A phenylalanine on a β-strand of the target, a DUF4286 domain-containing protein from Sphingobacterium, lay against two helices of the starting design, an 88-residue minibinder. All structures and effects on binding described here were computed, not measured.

Target sequence: MYLYNISIITEDSVHAEIMDWVKTEILSQNEYPAKFLALLNSPHEGQTHCIQLVVEKEQDIETFNAKYLVPFQEFISTSHHGKAFIFDSIMKYL

Starting design, the first lead: SRKRRNRRLIRKARRKLKELEKIVKNAKYVGESEEDAEQMFQQGLDRVKQAKEKVKKLSTKTSESHIRLVIALIGAIADFFKQMSSNQ

## Variant 1: R47P

R47P gave a worse predicted binder. In binder helix 2, Arg47 had rested against target Phe87 and held Asp88 through a salt bridge and a backbone hydrogen bond. Proline, which can also distort helices, kept only the Phe87 contact, and the salt bridges to target Lys92 disappeared.

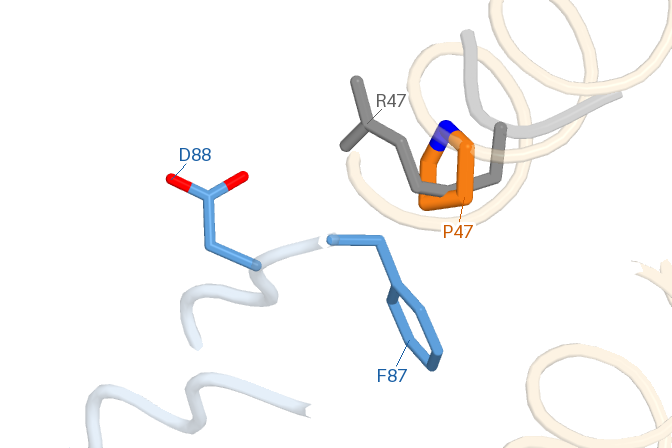
R47P, with the old side chain in gray, the new one in orange, and target Phe87 and Asp88 in blue. Here and below, any dashes link polar atoms that lie close in one sampled model; the text goes by what most predictions agree on, which may be fewer bonds.

## Variant 2: F80Y

With F80Y applied, binding was predicted to stay flat. In binder helix 3, tyrosine preserved phenylalanine's contacts with target Asn5, Phe87, Ser89 and Met91. It added a hydrogen bond to Ser89, without evident benefit.

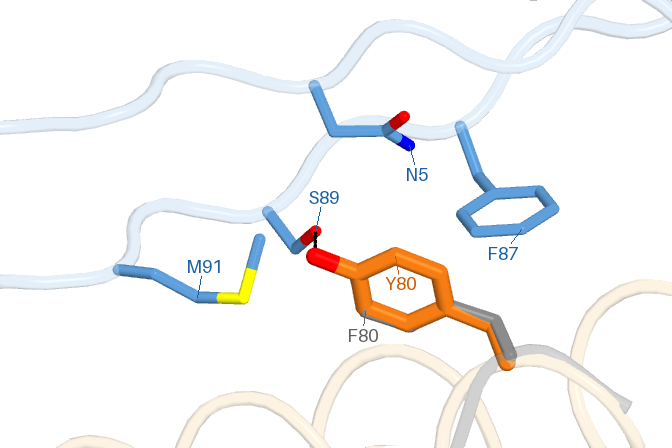
F80Y beside target Asn5, Phe87, Ser89 and Met91.

## Variant 3: R47E

Modelled binding after R47E was sharply reduced. Glutamate still touched target Phe87, but replaced both bonds to Asp88 with a nearby like charge, suggesting repulsion. Binder Gln50 also lost its hydrogen bond to the target.

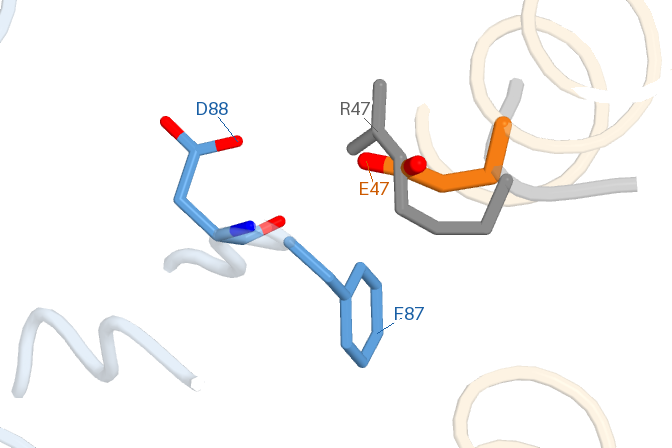
R47E beside target Phe87 and Asp88.

## Variant 4: Q50G

Q50G made a weaker binder in the prediction. Gln50, in binder helix 2, had hydrogen-bonded to the backbone of target Ile86. Glycine made no lasting contact, and its flexibility may also have loosened the helix.

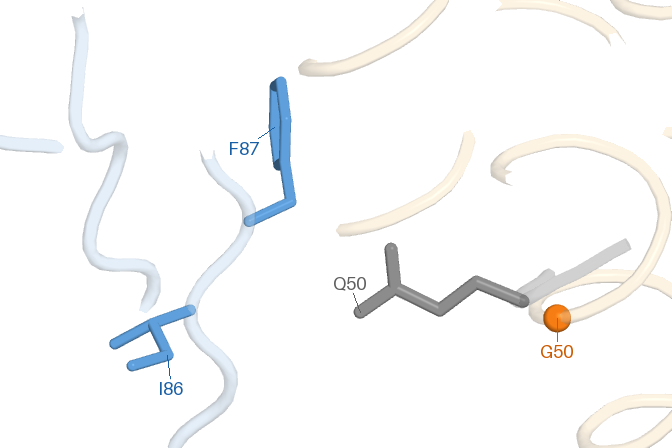
Q50G near target Ile86 and Phe87.

## Variant 5: L69F

When L69F was applied, computed binding fell steeply. Leu69, in binder helix 3, sat among target Ile9, Thr10, Glu11, Lys83, Ala84 and Phe85. Phenylalanine reached the same residues, but binder Gln43 let go of target Ile90, and binder Asp36 of target Lys92. The larger ring may have shifted the whole binder.

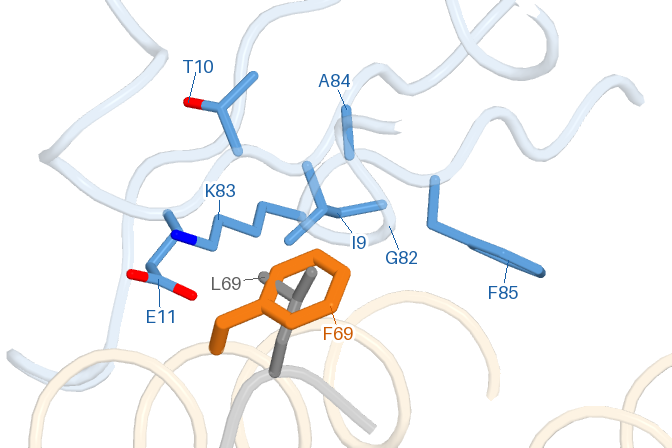
L69F among target Ile9 to Glu11 and Gly82 to Phe85.

## Variant 6: L73T

Predicted binding after L73T was greatly reduced. Like leucine, threonine touched target Phe85 from helix 3, but binder Gln50 lost its bond to target Ile86. A shorter, more polar side chain probably covered the aromatic ring less well.

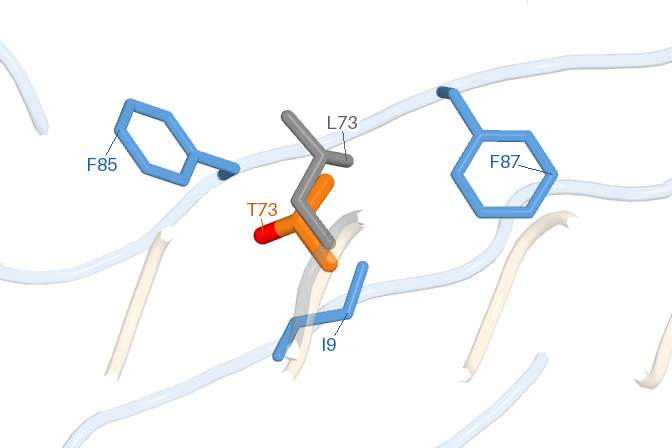
L73T near target Ile9, Phe85 and Phe87.

## Variant 7: R47K

R47K brought essentially no change in predicted binding. Lysine reproduced arginine's contact with target Phe87 and both bonds to Asp88, while other contacts came and went. Set against proline and glutamate, this suggested that a long, positive side chain was what mattered.

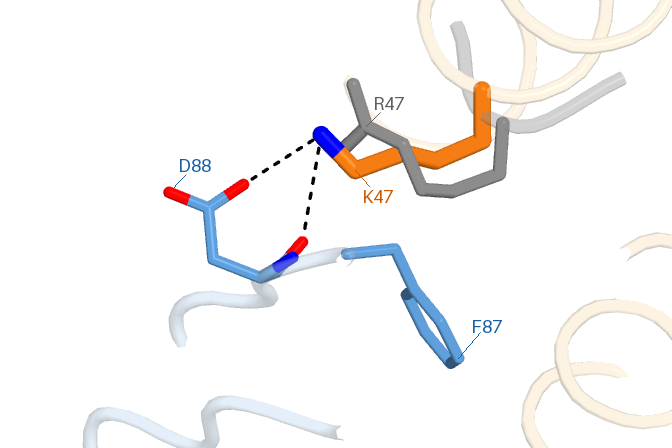
R47K beside target Phe87 and Asp88.

## Variant 8: Q43S

With Q43S, binding was expected to drop markedly. Gln43, in binder helix 2, had lain against target Ile90 and hydrogen-bonded to its backbone. Serine only grazed target Asp88 and was apparently too short to make that bond.

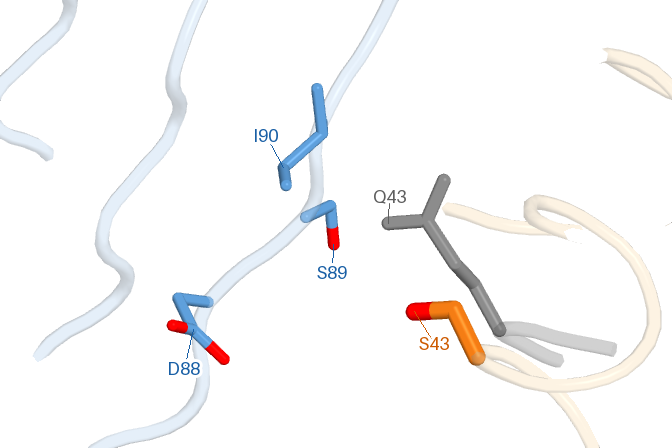
Q43S near target Asp88, Ser89 and Ile90.

## Variant 9: L73Q

Computed binding after L73Q was far weaker. Leucine had covered target Phe85, whereas this variant could not be placed reliably, so its contacts were unknown. Together with threonine, it pointed to a need for a hydrophobic side chain here.

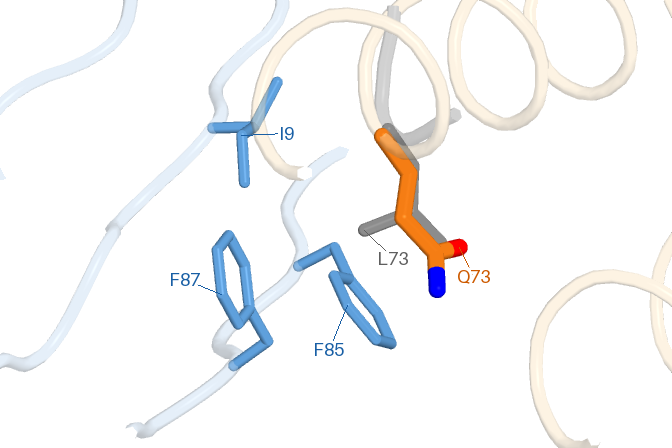
L73Q with target Ile9, Phe85 and Phe87.

## Variant 10: L69D

L69D yielded a poorer predicted binder. Of leucine's target neighbours, aspartate retained only the like-charged Glu11, which also lost its hydrogen bond from binder Ser65. Repulsion and lost hydrophobic packing probably both contributed.

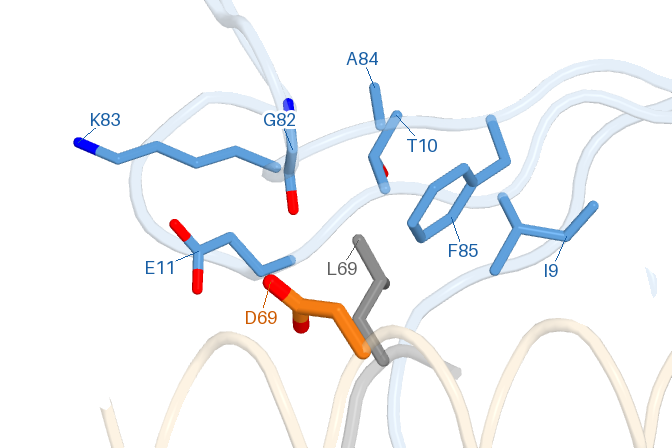
L69D with target Ile9 to Glu11 and Gly82 to Phe85.

## Variant 11: L69W

When L69W was introduced, predicted binding went down sharply. No dependable arrangement of the complex emerged for comparison with leucine's contacts. As with phenylalanine, excess bulk was the likely cause, and both rings fared worse than the small aspartate.

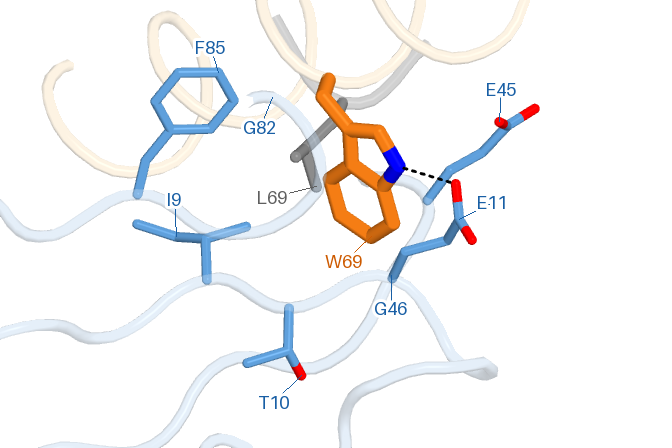
L69W with target Ile9 to Glu11, Glu45, Gly46, Gly82 and Phe85.

## Variant 12: E32K

Modelled binding after E32K was about the same. Glu32, in a binder loop, had paired with target Lys92 and leaned on Leu94. Lysine merely brushed both, and binder Asp36 also lost its salt bridge to Lys92, so these charge pairs seemed to contribute little.

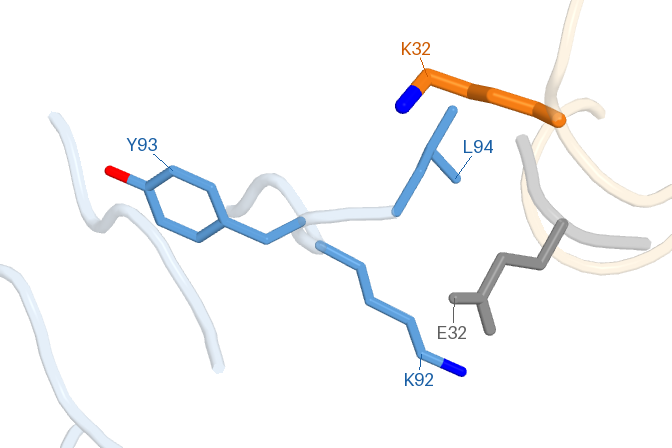
E32K near target Lys92, Tyr93 and Leu94.

## Variant 13: R68F

R68F produced a worse predicted binder. From helix 3, phenylalanine still touched target Glu45 but could not replace arginine's salt bridge to it. Binder Glu32 also lost its bridge to target Lys92, so the cost could not be assigned to one contact.

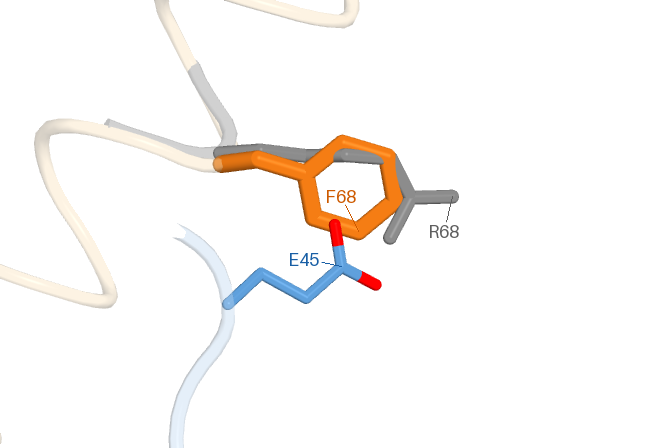
R68F beside target Glu45.

## Variant 14: H66E

With H66E applied, binding was predicted to go up, and this variant became the current lead. In helix 3, glutamate kept histidine's contact with target Gly82 but lost the hydrogen bond to its backbone and the contact with Phe85. Binder Ala72 and Ala76 newly met target Glu45 and Phe87, respectively, while binder Arg68 lost its salt bridge. The helix may have settled differently, but the contacts did not clearly explain the gain.

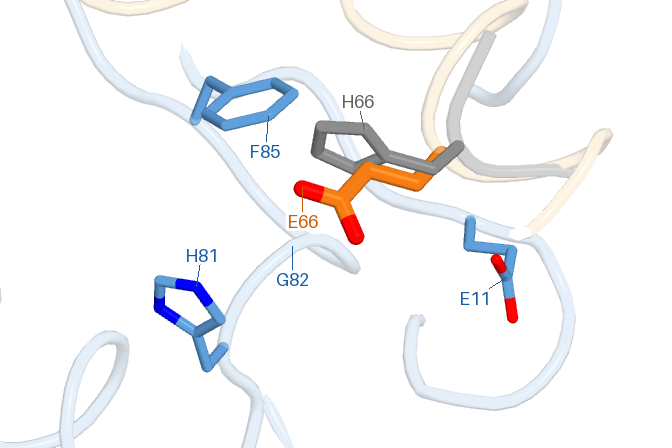
H66E near target Glu11, His81, Gly82 and Phe85.

## Variant 15: F80H

Predicted binding after F80H was improved, and the variant, which retained H66E, became the current lead. Histidine stayed against target Phe87 and Ser89, gave up Met91 and hydrogen-bonded to Ser89, while binder Arg68 regained its bridge to target Glu45. Tyrosine had bonded to Ser89 without benefit in the starting design, so histidine's smaller ring or the changed background may have mattered.

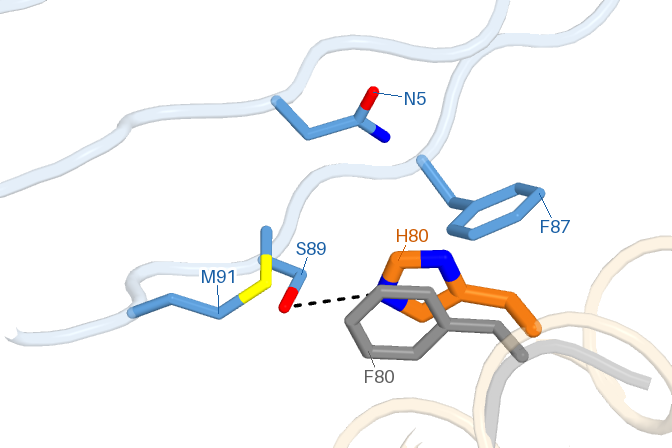
F80H beside target Asn5, Phe87, Ser89 and Met91.

## Variant 16: K54E

K54E left predicted binding level with the current lead. From helix 2, glutamate lay against target Phe85 as lysine had, suggesting that this contact relied on the side chain's carbons rather than its charge. Binder Arg68 lost its salt bridge at no apparent cost.

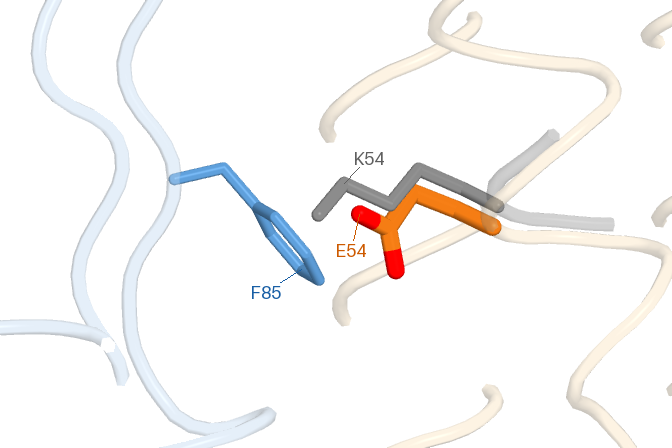
K54E beside target Phe85.

## Variant 17: A76I

With A76I, binding was expected to hold steady. In helix 3, isoleucine extended alanine's contacts with target Ile9 and Phe87 to His44 and Thr48. The backbone of binder Gly75 lost a hydrogen bond to target His44, perhaps offsetting the extra packing.

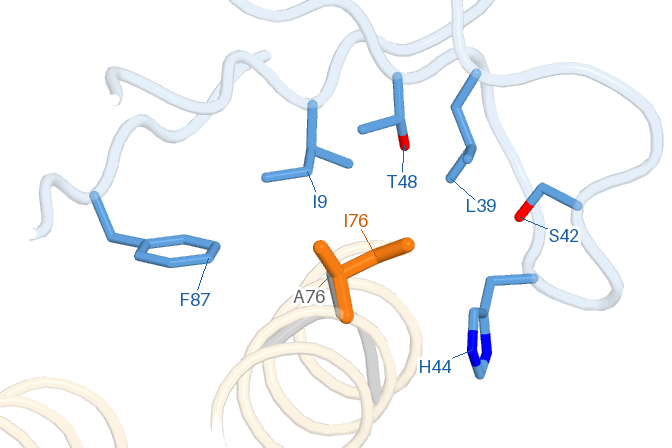
A76I among target Ile9, Leu39, Ser42, His44, Thr48 and Phe87.

## Variant 18: M84L

Computed binding after M84L was essentially unchanged. Leucine took over methionine's contact with target Met91 from helix 3, and binder His80 additionally reached target Asn5. Either hydrophobic side chain appeared adequate.

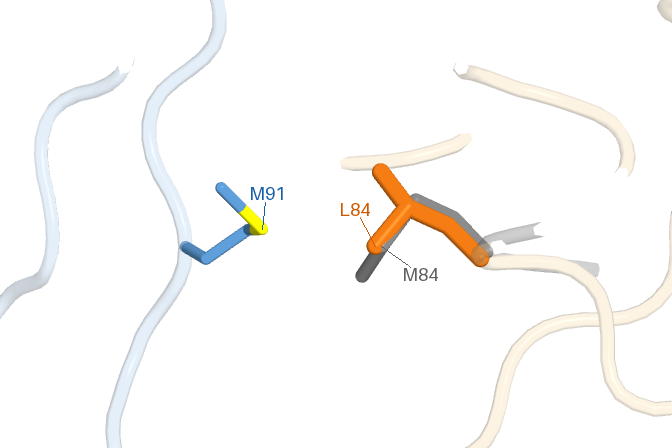
M84L beside target Met91.

## Variant 19: E66K

E66K gave a much worse predicted binder. Glutamate had rested on target Gly82, whereas lysine only skimmed Gly82 and Glu11. Farther along helix 3, binder Ala72 left target Glu45, and binder Gly75 and Asp79 lost hydrogen bonds to target His44. A displaced helix was a plausible cause, since attraction to Glu11 alone should have favored lysine.

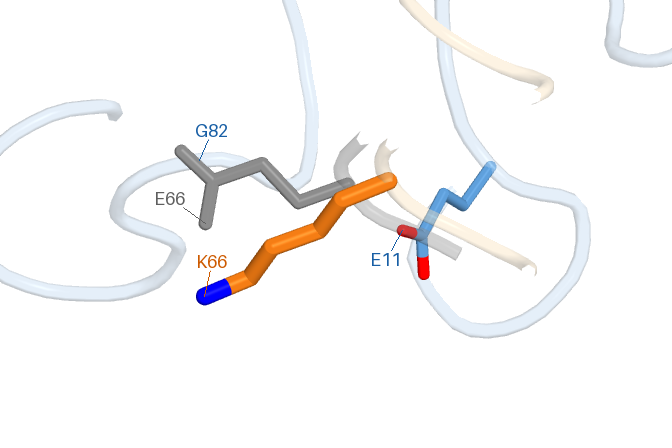
E66K near target Glu11 and Gly82.

## The resulting design and the target's preferences

The best design was variant 15, carrying H66E and F80H, and it was predicted to bind far better than the start.

Final sequence: SRKRRNRRLIRKARRKLKELEKIVKNAKYVGESEEDAEQMFQQGLDRVKQAKEKVKKLSTKTSESEIRLVIALIGAIADHFKQMSSNQ

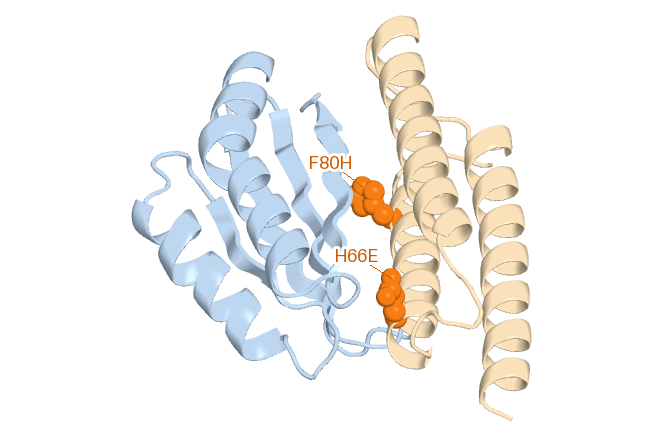
The final complex, with the target in pale blue, the binder in pale orange, and the H66E and F80H side chains as orange spheres.

The predictions favored a hydrophobic center on binder helix 3, with Leu69 between target Ile9 and Phe85 and Leu73 against Phe85. On helix 2, they favored long polar side chains reaching along the target strand: Gln43 and Gln50 to the backbone of target Ile90 and Ile86, and arginine or lysine at position 47 to target Asp88. Around this center, the preferred binder residues were glutamate at 66, arginine at 68 and histidine at 80, while positions 32, 54, 76 and 84 tolerated the one replacement tried at each.

The binder changes predicted to be worth avoiding were aromatic bulk or negative charge at 69, polar residues at 73, shortened side chains at 43 and 50, proline or glutamate at 47, phenylalanine at 68 and lysine at 66.